# Substitutions in a nanobody designed against YosR

The target is the SPBc2 prophage-derived thioredoxin-like protein YosR.

Target sequence: MKVQVLTTPGCSTCNTLEKMLEKLGIHYDLIDVTEEPEFLEKYPIFTAPGLVIDDKLEFVGIPKLVELEKKLSK

Starting nanobody, numbered sequentially along the chain: QLQLVESGGGLVQAGGSMRLSCAASGTSSNLVFGWHRQAPGKQRELVARIIGTVTEYDDSVKGRFTISRDNTKNTVYLQMNSLKVEDTAVYYCAAIDAIYFLRGGEYDYWGQGTQVTVSS

All structures and outcomes here are computed predictions, untested by experiment.

## Isoleucine 51 to leucine and threonine 53 to aspartate

This variant, with both substitutions in the binder's CDR2, is predicted to improve binding over the starting nanobody. Leu51 keeps isoleucine's contacts with target Leu40, Pro44 and Phe46 but gives up Ile45. Asp53 grazes target Pro44, whereas threonine had no lasting contact. The differently branched leucine may fit this nonpolar surface better, but neither substitution is tested alone. Both enter the parent sequence, the best design so far, from which each new variant is made.

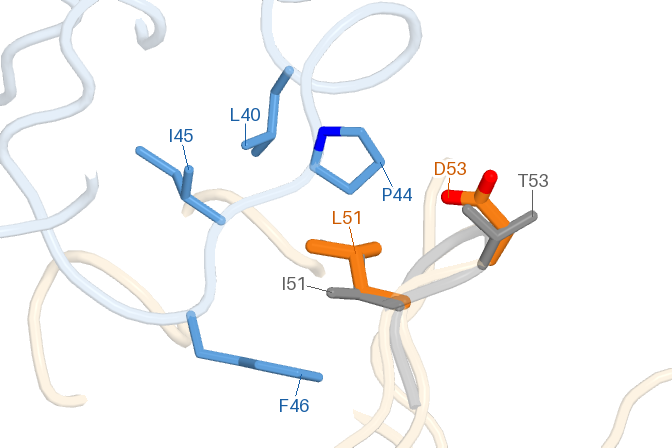
Isoleucine 51 to leucine and threonine 53 to aspartate (old side chains gray, new orange), with target Leu40, Pro44, Ile45 and Phe46 (blue). These views use one predicted model apiece and draw its polar contacts as dashes; the text goes by what most predictions agree on, which may be fewer bonds.

## Phenylalanine 101 to methionine and leucine 102 to phenylalanine

The binding prediction for this CDR3 pair is a loss. Met101 still lies against target Phe46, and Phe102 adds target Val33 to leucine's partners, Thr8, Leu40, Ile45, Phe46 and Thr47. Binder Ser29 gains a hydrogen bond to target Glu41, but binder Asn30 loses that residue, and binder Ile99 leaves target Val33 and Leu40. The larger ring at 102 may displace its neighbor.

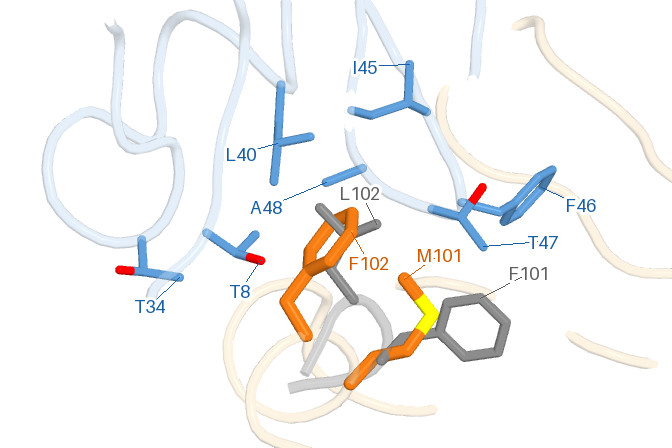
Phenylalanine 101 to methionine and leucine 102 to phenylalanine, with target Thr8, Leu40, Ile45, Phe46 and Thr47.

## Arginine 49 to glycine

Once this CDR2 substitution is made, the binder is expected to grip the target far more loosely than the parent sequence does. Arg49 rests against target Phe46, which glycine hardly reaches, and a new contact between binder Arg103 and target Thr34 does not compensate. Arginine's long chain and flat guanidinium group probably cover the aromatic ring.

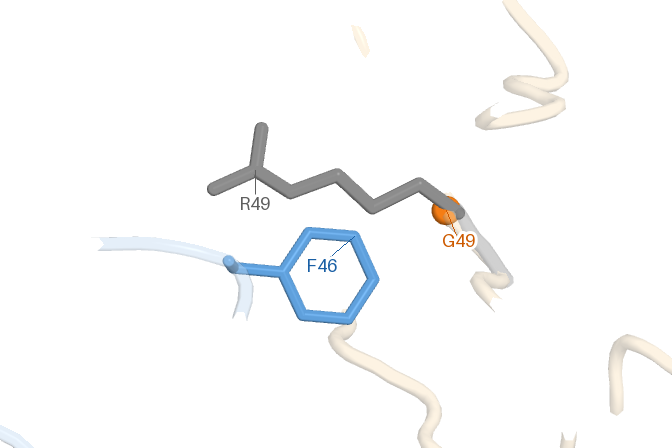
Arginine 49 to glycine, with target Phe46.

## Glycine 52 to valine and glycine 105 to isoleucine

The modelled effect of this variant is to reduce binding. In CDR2, Val52 presses on target Pro44, which glycine only brushed, while CDR3 position 105 makes no stable contact before or after. Binder Ile99 loses target Leu40. Either glycine may allow a loop shape that a branched residue disfavors.

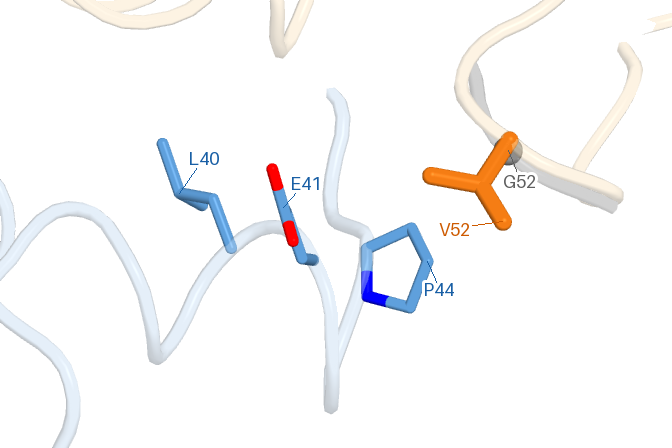
Glycine 52 to valine, with target Leu40, Glu41 and Pro44.

## Asparagine 30 to glycine

The binding prediction for this CDR1 substitution is a large loss. Asn30 sits against Glu41 in a target helix, and glycine gives up that contact. The polar amide plausibly suits this charged neighbor, and glycine may also loosen the binder's loop.

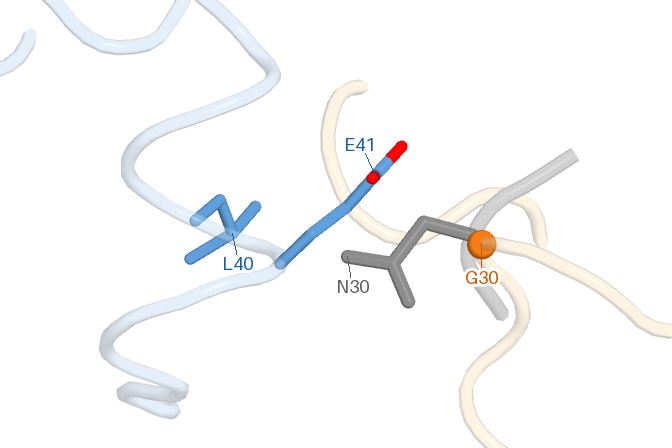
Asparagine 30 to glycine, with target Leu40 and Glu41.

## Glycine 52 to glutamate and leucine 102 to proline

With these substitutions, the binder is predicted to hold the target more loosely than the parent sequence does. Glu52 reaches target Glu41 and Pro44, but Pro102 keeps none of leucine's contacts, and binder Ile99 loses target Val33. Lost hydrophobic packing is a likely cause, although bringing two glutamates together may also carry a cost.

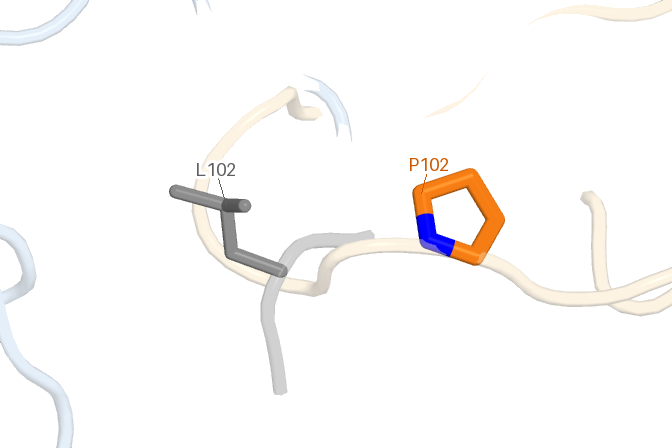
Leucine 102 to proline, with the old binder laid onto the new pose and no target residue near enough to draw.

## Isoleucine 99 to valine and phenylalanine 101 to tyrosine

This CDR3 variant does essentially nothing to predicted binding. The shorter Val99 keeps target Thr34 but loses Val33 and Leu40, while Tyr101 stays on target Phe46. Binder Leu102 gains target Ala48, and binder Arg103 gains target Thr8 and Thr34, which may offset the losses. The parent sequence is retained.

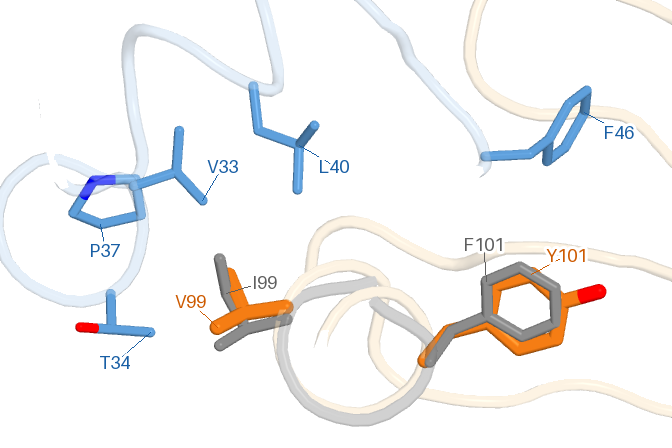
Isoleucine 99 to valine and phenylalanine 101 to tyrosine, with target Val33, Thr34, Leu40 and Phe46.

## Phenylalanine 101 to tyrosine

The binding prediction for this substitution alone is no appreciable change. Either ring lies against target Phe46, and binder Arg103 picks up target Thr8. The added hydroxyl appears tolerated, but the variant is not carried forward.

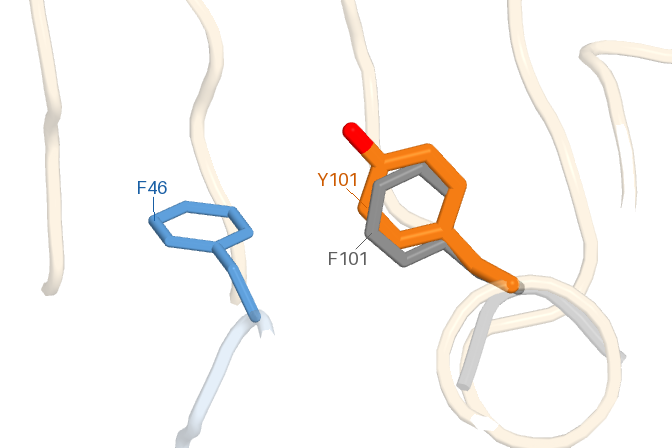
Phenylalanine 101 to tyrosine, with target Phe46.

## Leucine 51 to phenylalanine and leucine 102 to glutamine

Once both substitutions are made, the binder's computed grip is far looser than that of the parent sequence. Phe51 adds target Ile45 to leucine's contacts. Gln102 touches target Thr8, Val33 and Leu40, loses Thr47, and trades packing against Ile45 and Phe46 for hydrogen bonds to their backbone. Binder Arg103 meets target Thr34 and bonds to its backbone, while binder Ile99 exchanges target Val33 and Leu40 for Pro37. The new hydrogen bonds may not repay burying a polar amide, and Phe51 may crowd the site.

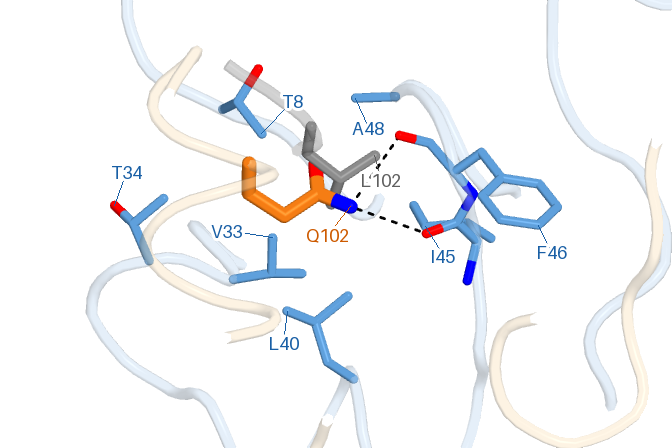
Leucine 102 to glutamine, with target Thr8, Val33, Leu40, Ile45 and Phe46.

## Glutamate 56 to aspartate and phenylalanine 101 to tyrosine

Relative to the parent sequence, this variant improves predicted binding. Position 56 in CDR2 and position 101 both keep their contact with target Phe46, and binder Arg103 gains target Thr8. Since Tyr101 alone is neutral, the gain points to Asp56, by itself or together with the tyrosine. A shorter acid may sit more comfortably beside the target's ring, though the contacts do not show why. Both substitutions join the parent sequence.

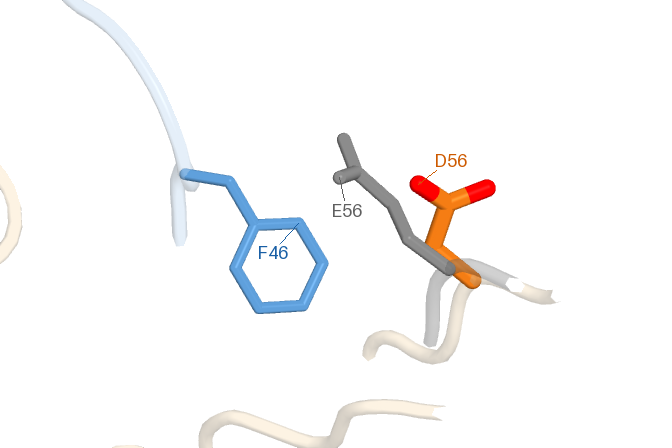
Glutamate 56 to aspartate, with target Phe46.

## Arginine 49 to leucine and alanine 98 to histidine

The binding prediction for this pair is a large loss. In the parent sequence, Arg49 covers target Phe46 and Ala98, in CDR3, lightly touches target Leu40. The variant cannot be placed reliably on the target, so its contacts are unknown. The result fits a need for Arg49, but the bulkier histidine could also be responsible.

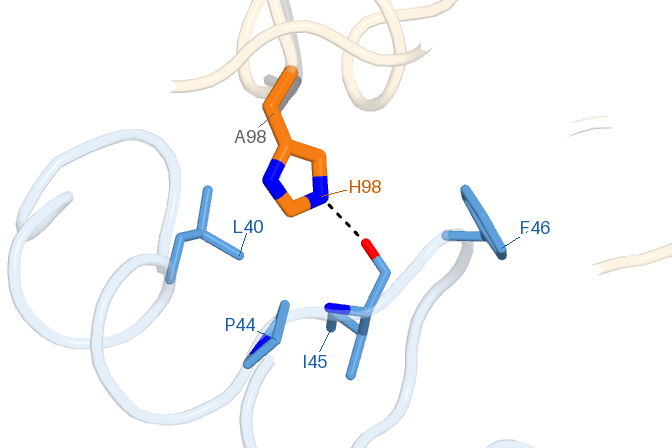
Alanine 98 to histidine, with target Leu40, Pro44, Ile45 and Phe46.

## Glycine 52 to isoleucine and tyrosine 101 to valine

With these substitutions, the binder is expected to hold the target much less tightly than the parent sequence does. Ile52 settles against target Glu41 and Pro44, but Val101 scarcely reaches target Phe46, and binder Ile99 loses target Val33. Both the missing aromatic contact and the added bulk at 52 may contribute.

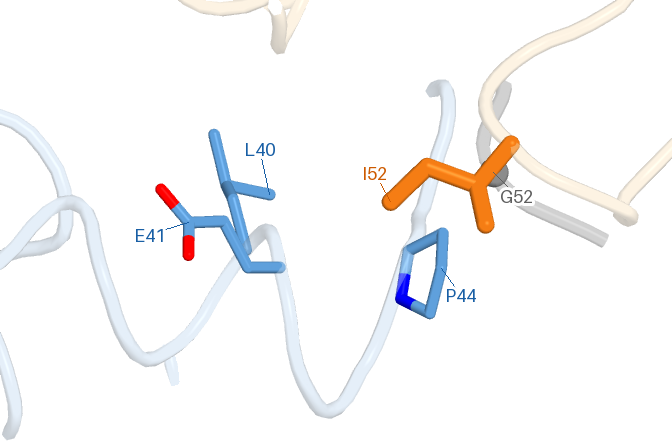
Glycine 52 to isoleucine, with target Leu40, Glu41 and Pro44.

## Asparagine 30 to glycine and leucine 51 to phenylalanine

The modelled effect of this variant is to reduce binding sharply. Gly30 again loses target Glu41. Phe51 touches the same residues as leucine, while binder Ile99 leaves target Val33 and Leu40, as in the earlier Phe51 variant. Gly30 alone already causes a large predicted loss, so the phenylalanine's share is uncertain.

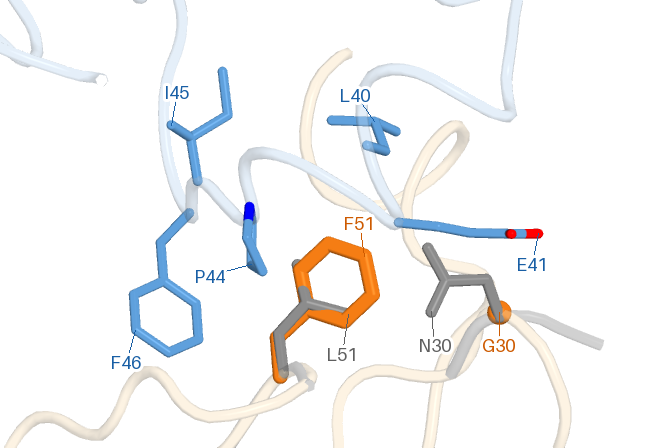
Asparagine 30 to glycine and leucine 51 to phenylalanine, with target Leu40, Glu41, Pro44 and Phe46.

## Isoleucine 50 to tyrosine and glycine 52 to leucine

The binding prediction for this CDR2 pair is a large loss. In the parent sequence, Ile50 only skims target Phe46, and Gly52 does the same at target Pro44. No dependable arrangement of the complex emerges for the variant, so contacts cannot explain the result. The larger side chains may distort the loop.

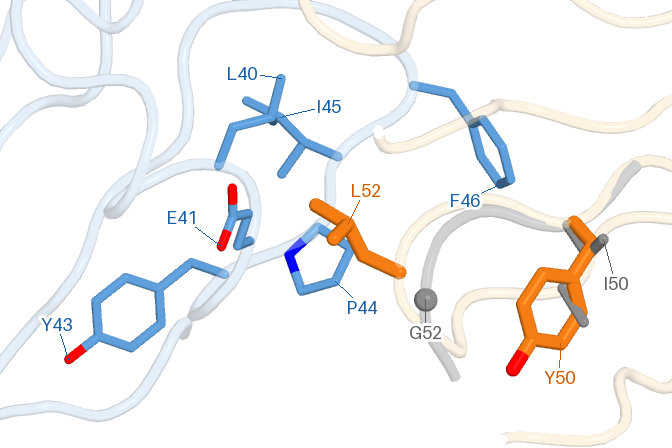
Isoleucine 50 to tyrosine and glycine 52 to leucine, laid onto the earlier design's pose, with target Leu40, Glu41, Tyr43, Pro44, Ile45 and Phe46.

## Arginine 103 to leucine

Once this CDR3 substitution is made, the binder is predicted to grip the target more tightly than the parent sequence does. Arg103 contacts target Thr8, whereas Leu103 rests on both Thr8 and Thr34. A compact nonpolar side chain may suit the threonine methyl groups better than a flexible, charged one whose contacts shift between variants. Leu103 joins the parent sequence.

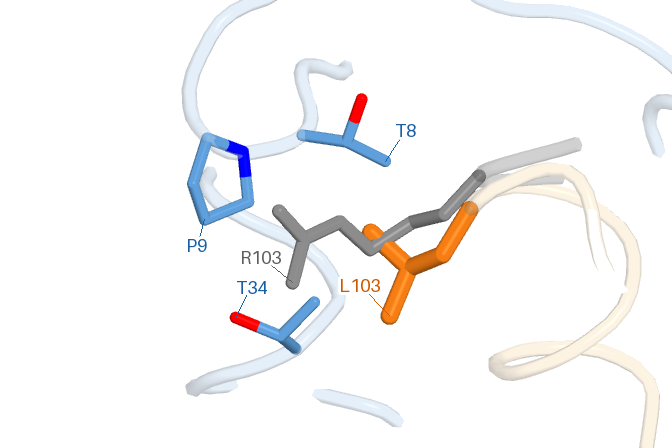
Arginine 103 to leucine, with target Thr8, Pro9 and Thr34.

## Leucine 51 to tyrosine and valine 54 to tyrosine

Relative to the parent sequence, this CDR2 variant greatly reduces predicted binding. Tyr51 keeps leucine's partners and adds a hydrogen bond to the backbone of target Leu40. Tyr54 keeps target Pro44 and Phe46 and extends to Leu57. However, binder Asp56 loses target Phe46, suggesting that the large rings disturb the fit around it.

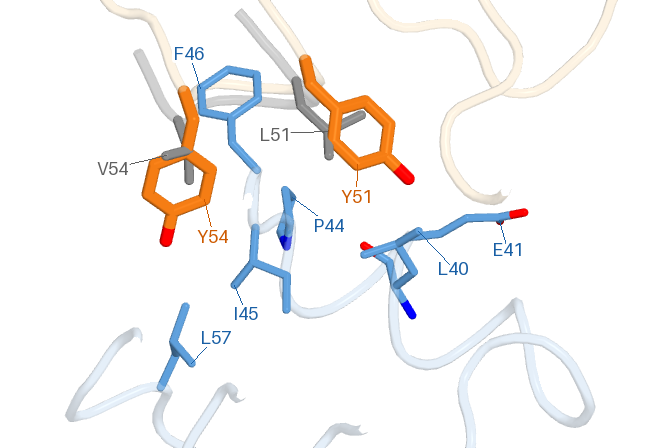
Leucine 51 to tyrosine and valine 54 to tyrosine, with target Leu40, Pro44, Phe46 and Leu57.

## The final design and what the predictions favor

The best design is the Leu103 variant, which also carries Leu51, Asp53, Asp56 and Tyr101. It is predicted to bind far better than the starting nanobody, and its interface is modelled with confidence.

Final sequence: QLQLVESGGGLVQAGGSMRLSCAASGTSSNLVFGWHRQAPGKQRELVARILGDVTDYDDSVKGRFTISRDNTKNTVYLQMNSLKVEDTAVYYCAAIDAIYYLLGGEYDYWGQGTQVTVSS

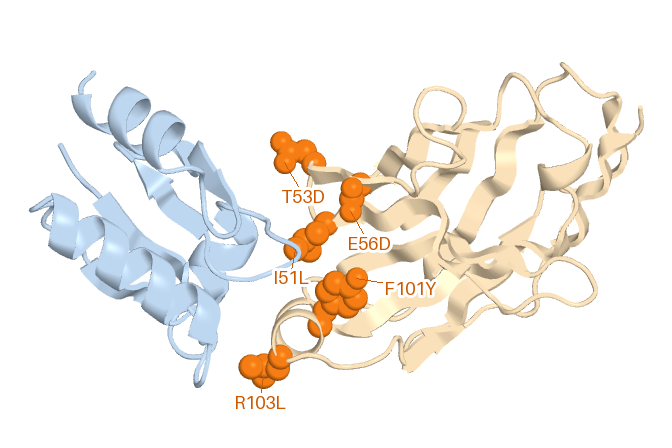
The final complex, with the target pale blue, the binder pale orange and side chains that differ from the start as orange spheres.

The predictions favor a binder that surrounds Phe46, in a target loop, and covers the nonpolar surface nearby. Binder Val32, Arg49, Leu51, Val54, Asp56, Tyr101 and Leu102 all meet that ring. Binder Ala98 and Ile99 help cover target Leu40, and Ile99 extends to target Val33 and Thr34.

Single substitutions give the clearest preferences: arginine over glycine at 49 against target Phe46, asparagine over glycine at 30 against target Glu41, and leucine over arginine at 103 against target Thr8 and Thr34. Phenylalanine and tyrosine serve about equally at 101. Paired substitutions suggest, less firmly, a short acid at 56, moderately sized aliphatic side chains at 51, 54 and 102, and glycine at 52.

The predictions disfavor removing the side chains of binder Asn30 or Arg49. They also go against the paired variants with rings at 51, 54 or 102, proline or glutamine at 102, a nonaromatic residue at 101, or a side chain at 52. On this surface, a close nonpolar fit appears to count for more than added bulk or extra hydrogen bonds.